Client: My target is glycine cleavage system H protein. What is its binding site like?

Consultant: It centres on exposed strands, with hydrophobic patches among charged residues and neighbouring helices.

Client: Here is the target: MAEIKGYDMPDELYFHEEHSWARVEGTKVTVGMSDMFQKEAGDIVFVDLPEEEDDVEQGETCGKIQSRKWIGKLVAPVSGEIVEINEDLEDDTSLINSDPYGEGWILVIEAEDGDDLKEELGNLIHGDAVVDFVEAEIKKTEAEKAKA

And the starting minibinder: MSEEEIEEVERRMEEAYRMMEREFPPGMKIFGMYYYGPEEQRLLLELNFLQVAFARAKKRGEEELLEEIRREFEEFLREVERYLRRR

Modelled complex:
């Protein structure tokens, strides 16, 4: 479990630059939104999610995660078929806030080909690169807020 | 409402979302999140509510609710048009 600048960014996860995370178990990939996302968003009030059997490509916006102030885009961190949706989010979107890496999971993608999945994971932020990613995102945020 | 009509409403809702993003002033982006302004966010939130309600009514086969939500969406579009004229 890695905490970086007050954000929880688990070591085992892969992160997309648009803040979706990926937990890989074979060819099945569980997806949610990062601790950085949920802390800045505040309470999530709506989700608009794809359906099971929909196909997605890495980098494709496949849903919306919305708080009262912010519109977030759910971006697929890997390509594949959506095989599971977290139905609990229909009743309790706050799971994304309270447990972003556990009960706040959003969907599961099954990759068609393990070699293609391995290549796509190379495009994501993982391991030592996560520290630099977090620091860069904080700097961008400070610059954006200074424009107010 | 026929399946073709339902798909048309869903397409129009998504087109409305894209149109609003084009017409609203550039916003703030932080950690993958977008903020366009207080009125713009209210309008976007209302559209997202309509989309989710419509999808849920479709899934449940609630035909009268589908028609009601379609009418609310048409009124919503007029509200967006009025907003765009004022700015």
């Amino acid at each position: 479990m890695a905490e970086i600048k007050g954000y929880d960014m688990p070591d085992e996860l892969y992160f997309h630059e648009e803040h979706s995370w990926a937990r890989v178990e074979g060819t099945k990939v569980t997806v949610g939104m990062s601790d950085m996302f949920q802390k800045e968003a505040g309470d999530i009030v709506f989700v608009d999610l794809p359906e099971e059997e929909d196909d997605v490509e890495q980098g494709e916006t496949c849903g919306k995660i919305q708080s009262r102030k912010w519109i977030g885009k759910l971006v697929a961190p890997v390509s594949g078929e959506i095989v599971e949706i977290n139905e609990d989010l229909e009743d309790d979107t706050s799971l994304i806030n309270s447990d972003p890496y556990g009960e706040g999971w959003i969907l599961v993608i099954e990759a068609e080909d393990g070699d293609d999945l391995k290549e796509e994971l190379g495009n994501l932020i993982h391991g030592d690169a996560v520290v630099d990613f977090v620091e860069a995102e904080i700097k961008k945020t400070e610059a954006e807020k200074a424009k107010a | 409402m026929s399946e073709e009509e339902i798909e048309e409403v869903e397409r129009r809702m998504e087109e409305a979302y894209r149109m609003m993003e084009r017409e609203f002033p550039p916003g703030m982006k932080i950690f993958g999140m977008y903020y366009y302004g207080p009125e713009e966010q209210r309008l976007l939130l209302e559209l997202n509510f309509l989309q989710v309600a419509f999808a849920r009514a479709k899934k449940r086969g609630e035909e009268e609710l589908l028609e009601e939500i379609r009418r609310e969406f048409e009124e919503f579009l007029r509200e967006v048009e009025r907003y765009l004229r004022r700015r």

Consultant: The binder's second strand pairs with target Ile71, the preceding loop lies against target helices, and its second helix covers target Phe46. All structures, and all verdicts on binding, are computed rather than measured.

Client: What does E21Q/G32Q/M33R do to the binder?

Consultant: First-helix Glu21 forms a salt bridge with target Lys73, loop Gly32 grazes that lysine, and second-strand Met33 rests on target Phe37 and Trp70. The design ranks far lower. No reliable placement emerges; burying a charge at 33 is one possible cause.

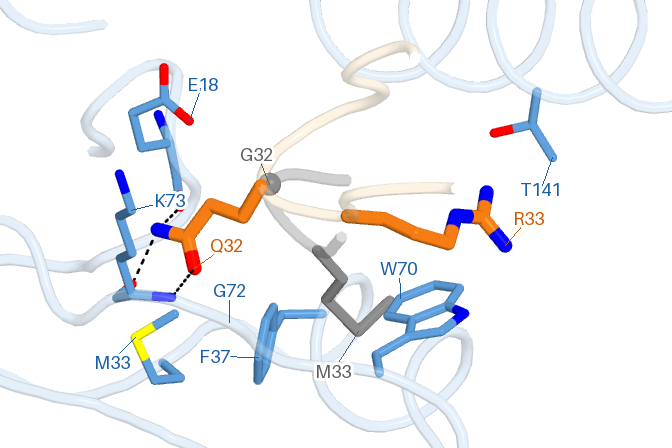
M33R and G32Q near target Phe37, Trp70 and Lys73, with old side chains gray, new ones orange and target residues blue. In every panel, a dashed line is a polar contact in that particular model; the text goes by what most predictions agree on, which may be fewer bonds.

Client: And Q41R/L45K/Q51S, in the second helix?

Consultant: Gln41 hydrogen-bonds to target Lys69's backbone, Leu45 touches target Phe46, and Gln51 hydrogen-bonds to target Lys64. This is a predicted loss. Docking becomes uncertain, perhaps because positive charges approach target lysines.

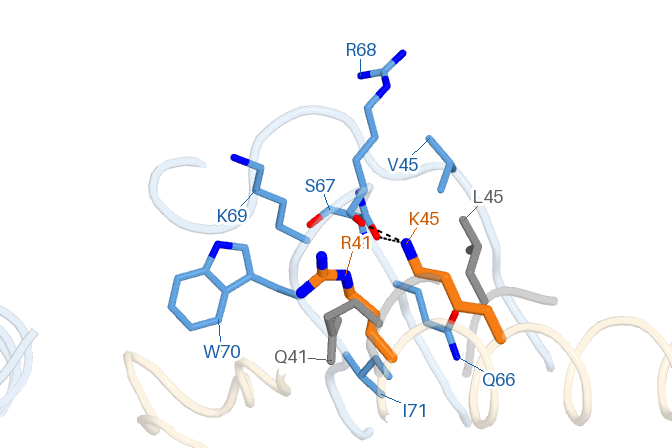
L45K and Q41R near target Gln66 and Lys69.

Client: What about Q41Y?

Consultant: Besides its hydrogen bond, Gln41 touches target Ile71. The design is predicted to bind far worse. It has no dependable pose; tyrosine may be too large here.

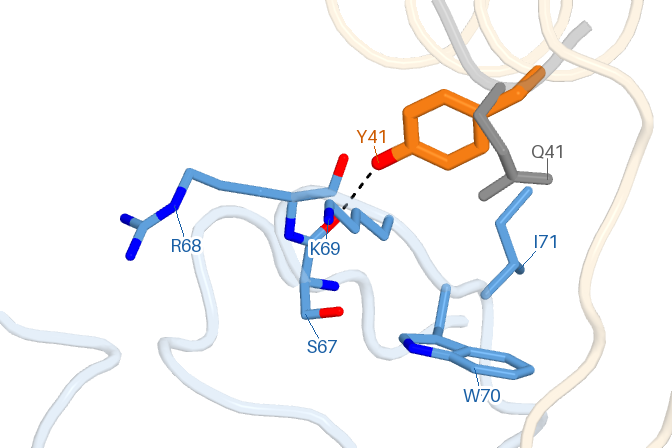
Q41Y near target Lys69 and Ile71.

Client: I30V, in the first strand?

Consultant: Ile30 meets target Glu40, Trp70, Thr141 and Lys145. The ranking barely moves, so isoleucine stays. Valine misses only Lys145, suggesting that contact is dispensable.

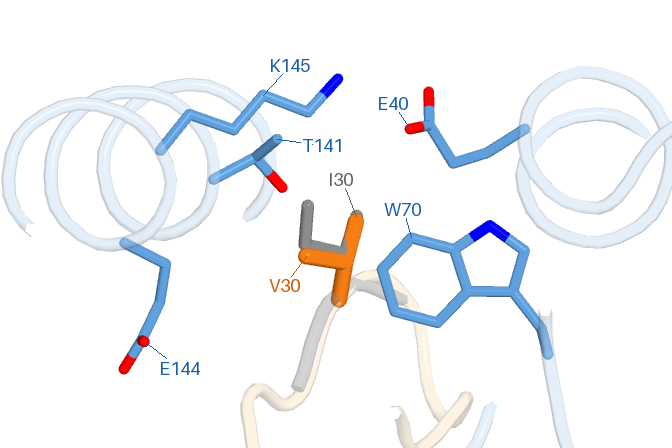
I30V near target Trp70 and Lys145.

Client: Y35E, in the second strand?

Consultant: Tyr35 lies against target Lys69 and Trp70. This ranks lower. The placement is unclear, but glutamate probably covers the tryptophan poorly, despite complementing the lysine's charge.

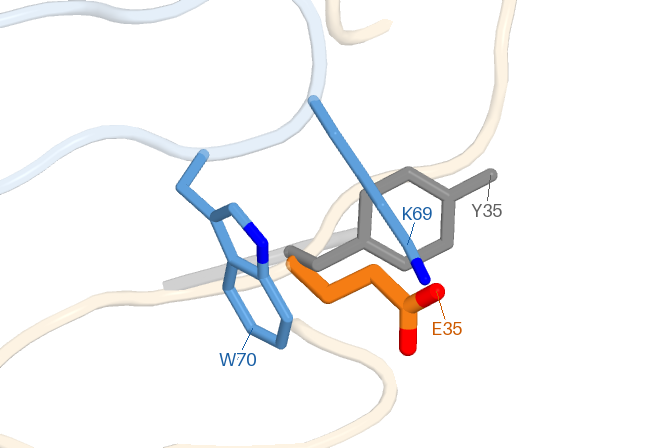
Y35E near target Lys69 and Trp70.

Client: How does E21D/L44T/R56H fare?

Consultant: Glu21 pairs with target Lys73; on the second helix, Leu44 touches target Ile71 and Arg56 grazes target Glu90. Predicted binding is worse. The salt bridge and Ile71 contact survive, but neighbouring binder residues lose contacts with target Gln66, so the helix may shift.

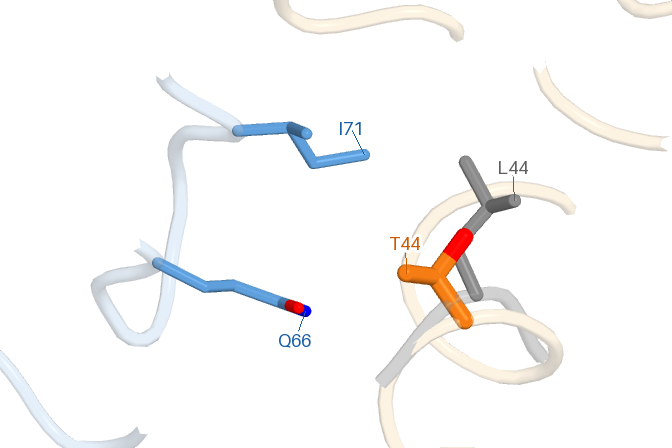
L44T near target Gln66 and Ile71.

Client: And E21L alone?

Consultant: It replaces the glutamate paired with target Lys73, and brings a predicted loss. Leucine finds no stable partner, suggesting the salt bridge matters.

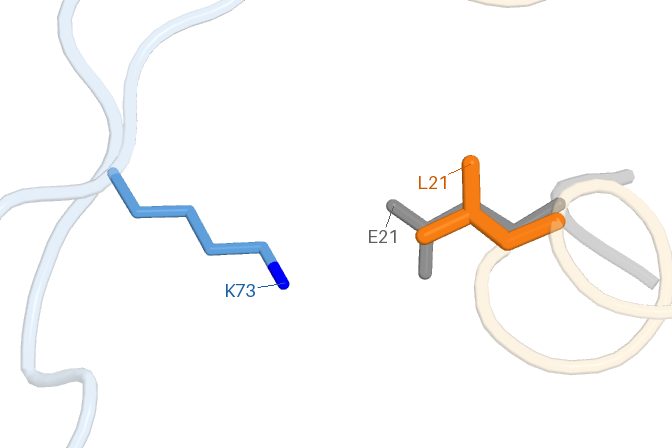
E21L near target Lys73.

Client: What of Y34K/Y35R/F49R?

Consultant: Second-strand Tyr34 bonds backbone to backbone with target Ile71, Tyr35 covers target Trp70, and second-helix Phe49 meets target Phe46. The design ranks about level and is not kept. Arg49 leaves Phe46, but Lys34 retains the backbone bond and Arg35 the packing, which may explain the tolerance.

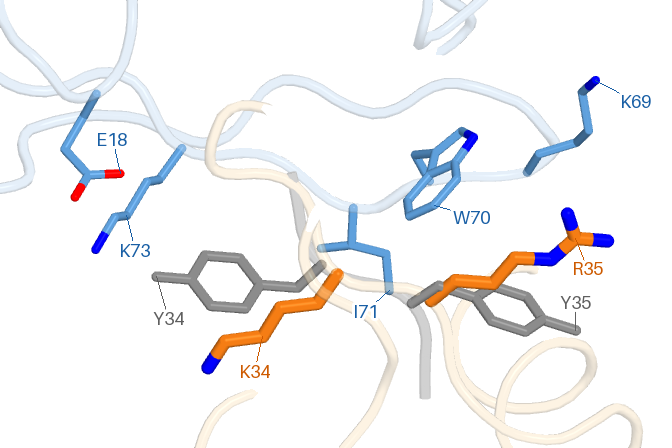
Y34K and Y35R near target Trp70 and Ile71.

Client: M33K/Y34R/L44I?

Consultant: Met33 nestles against target Phe37, Ala41 and Trp70, while Tyr34 and Leu44 engage target Ile71. A large predicted loss follows. No convincing complex forms; charge at 33 is again a suspect, though not isolated.

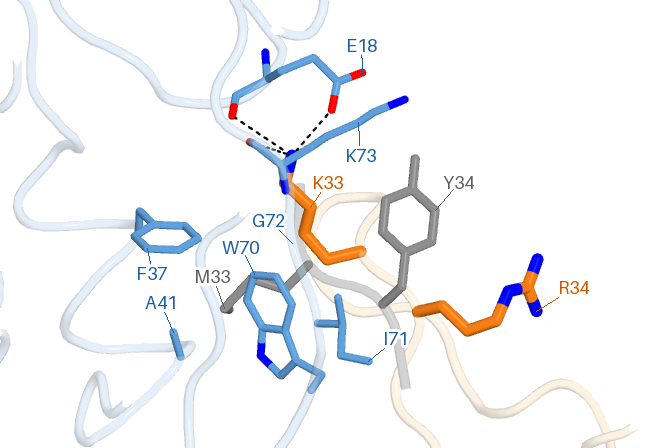
M33K and Y34R near target Phe37, Trp70 and Ile71.

Client: What happens with G32R?

Consultant: Gly32 sits lightly against target Glu18, His19 and the Ile71–Lys73 stretch. The design ranks lower. Arginine reaches target Glu18, Lys73 and Val75, but binder Lys29 loses its salt bridge to Glu18, possibly through crowding.

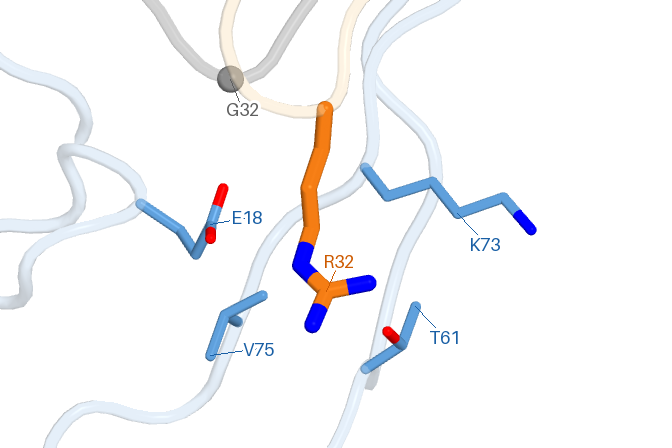
G32R near target Glu18, Lys73 and Val75.

Client: And F31L/Y35R/Q41H?

Consultant: Loop Phe31 touches target Tyr7, His19, Met36 and nearby helical residues; Tyr35 and Gln41 both meet target Lys69. This ranks higher and becomes the best design so far. Leu31 keeps His19 and Met36 but leaves Tyr7. His41 hydrogen-bonds to target Arg68's backbone and packs from there to Ile71, while Arg35 holds target Trp70 despite the like charge of Lys69. Better fit at 31 or 41 could be responsible.

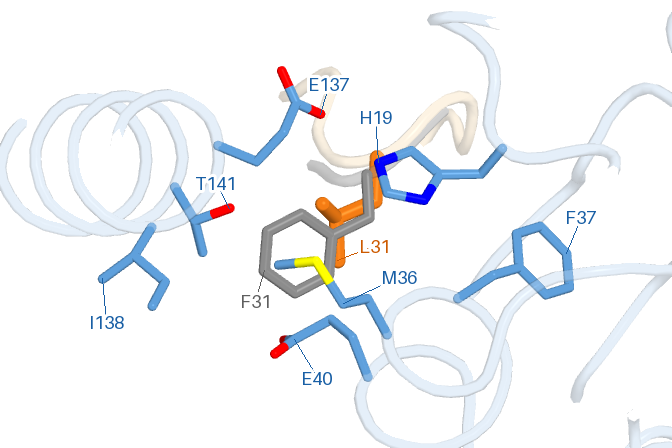
F31L near target His19, Met36 and Glu137.

Client: From that design, G32N/M33I/Q51Y?

Consultant: Gly32 now bonds to target Lys73's backbone, Met33 covers target Phe37 and its surroundings, and Gln51 skims target Asp48 and Lys64. The predicted loss is large. Asn32 adds hydrogen bonds and Tyr51 reaches target Phe46, but Ile33 misses target Glu40 and Gly72. Branching at 33 or bulk at 32 may spoil the fit.

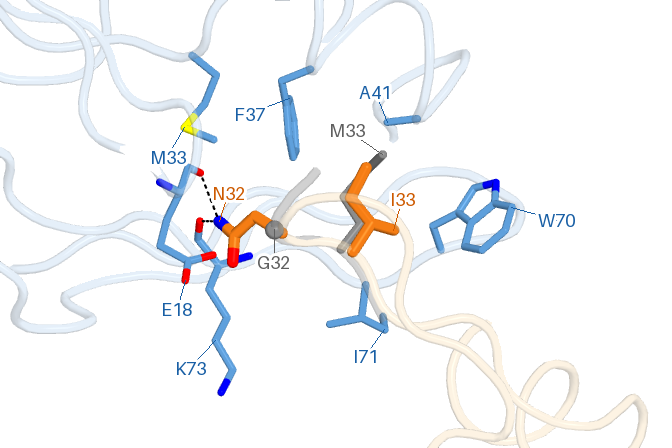
M33I and G32N near target Phe37, Trp70 and Lys73.

Client: What about F49M?

Consultant: Phe49 leans on target Phe46. The edit is a predicted gain and carries forward. Methionine keeps that contact, and binder Asn48 gains a hydrogen bond to target Asp48; flexibility may let the helix settle.

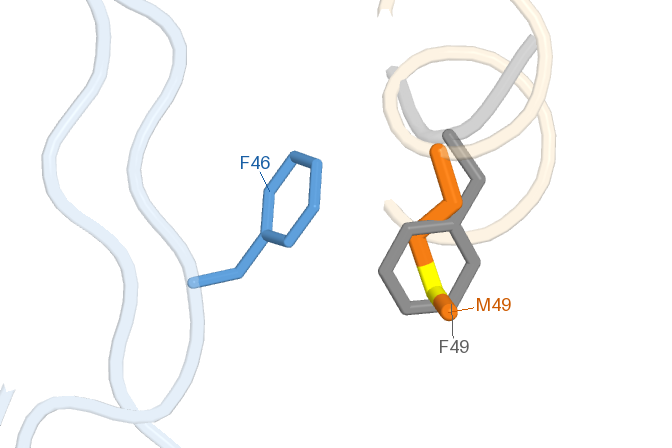
F49M near target Phe46.

Client: And L31F, restoring phenylalanine?

Consultant: Leu31 contacts target His19, Met36, Glu40 and Glu137. The design ranks far lower. Phenylalanine regains target Tyr7, but binder Asn48 loses its bond to target Asp48. This isolates leucine's advantage, plausibly a better fit for the available space.

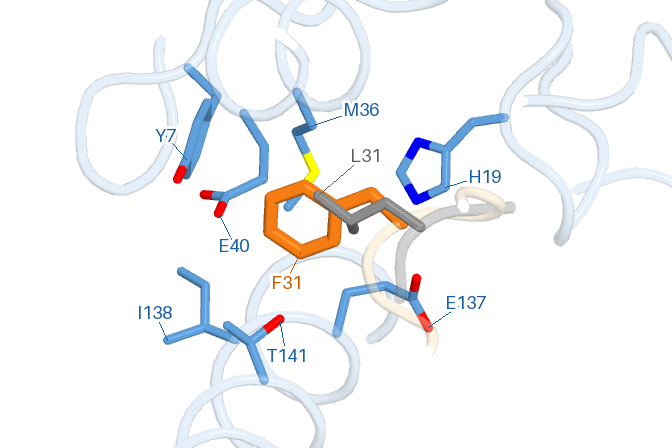
L31F near target Tyr7, His19 and Met36.

Client: L31F/Y34K/M49R?

Consultant: Leu31 sits against target Met36, Tyr34 against target Lys73, and Met49 against target Phe46. It is predicted to bind much worse. Arg49 still touches Phe46, but binder Glu21 and Lys29 lose their salt bridges. Phe31 alone could account for the drop.

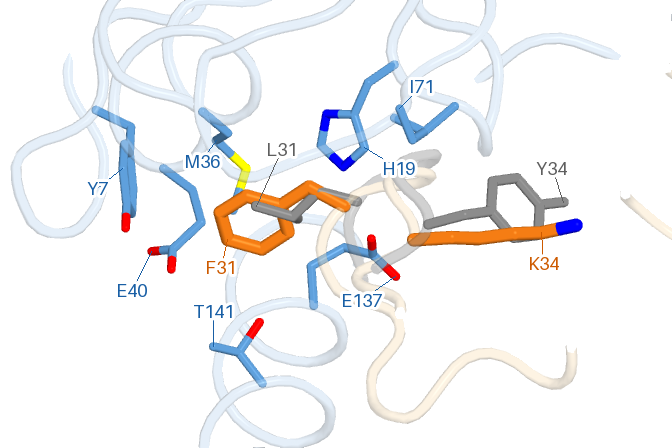
L31F and Y34K near target Met36 and Ile71.

Client: A55R, in the second helix?

Consultant: Ala55 has no lasting target contact. This ranks higher, becoming the best design so far. Arginine forms a salt bridge with target Asp48 and touches target Glu51, apparently exploiting an acidic patch beyond alanine's reach.

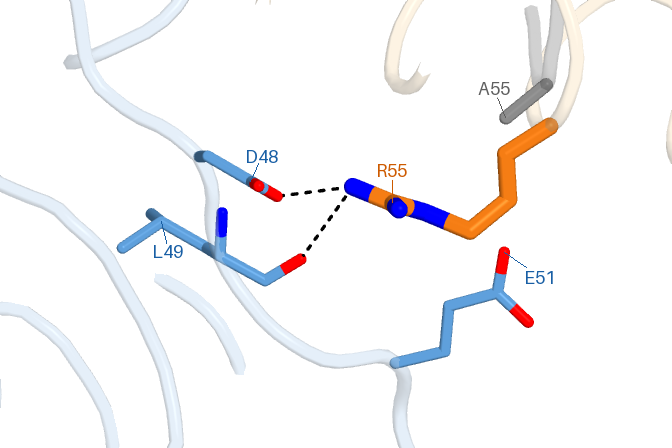
A55R near target Asp48 and Glu51.

Client: And V52M, on the same helix?

Consultant: Val52 rests on target Phe46 and Asp48. The result is a large predicted loss. Methionine keeps only Phe46, and binder Asn48 and Gly32 lose hydrogen bonds to target Asp48 and Lys73, respectively. The longer side chain may displace the binder.

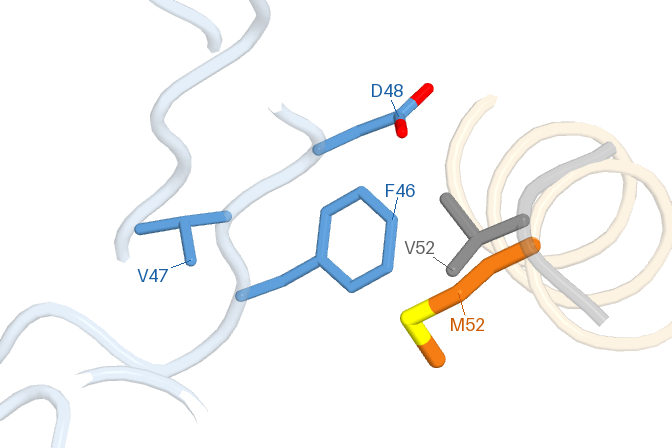
V52M near target Phe46 and Asp48.

Client: Which design is best overall?

Consultant: The one carrying F31L/Y35R/Q41H/F49M/A55R, which ranks far higher than the start and has a confidently predicted interface: MSEEEIEEVERRMEEAYRMMEREFPPGMKILGMYRYGPEEHRLLLELNMLQVAFRRAKKRGEEELLEEIRREFEEFLREVERYLRRR

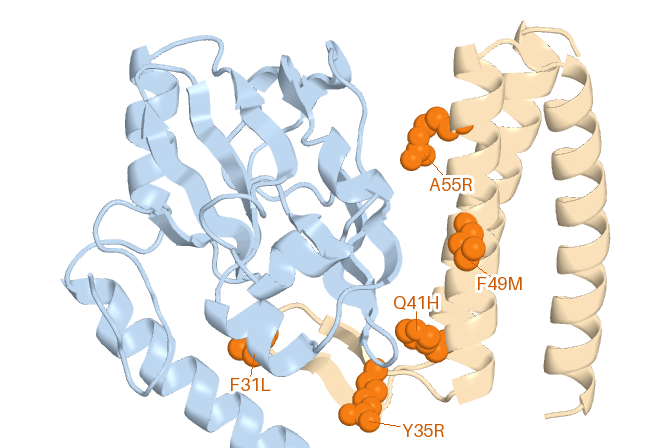
The final complex, with the target pale blue, the binder pale orange and side chains differing from the start as orange spheres.

Client: So what does this target want from a binder?

Consultant: The predictions favor backbone pairing with target Ile71 and Lys73, supported by hydrophobic packing: binder Leu31 against target Met36, and binder Met33 against target Phe37 and Trp70, with glycine between them. Binder position 35 appears to need a side chain that covers that tryptophan, such as tyrosine or arginine.

Along the binder's second helix, they favor a modestly sized hydrogen-bonding residue at 41, with flexible Met49 and compact Val52 over target Phe46. Charges belong beside partners: binder Glu21 by target Lys73, and binder Arg55 by target Asp48.

They argue against binder Leu21, Phe31, Glu35, Tyr41, Met52 and bulk at 32. Charge or branching at 33 also looks unfavorable, though that evidence comes only from combined edits.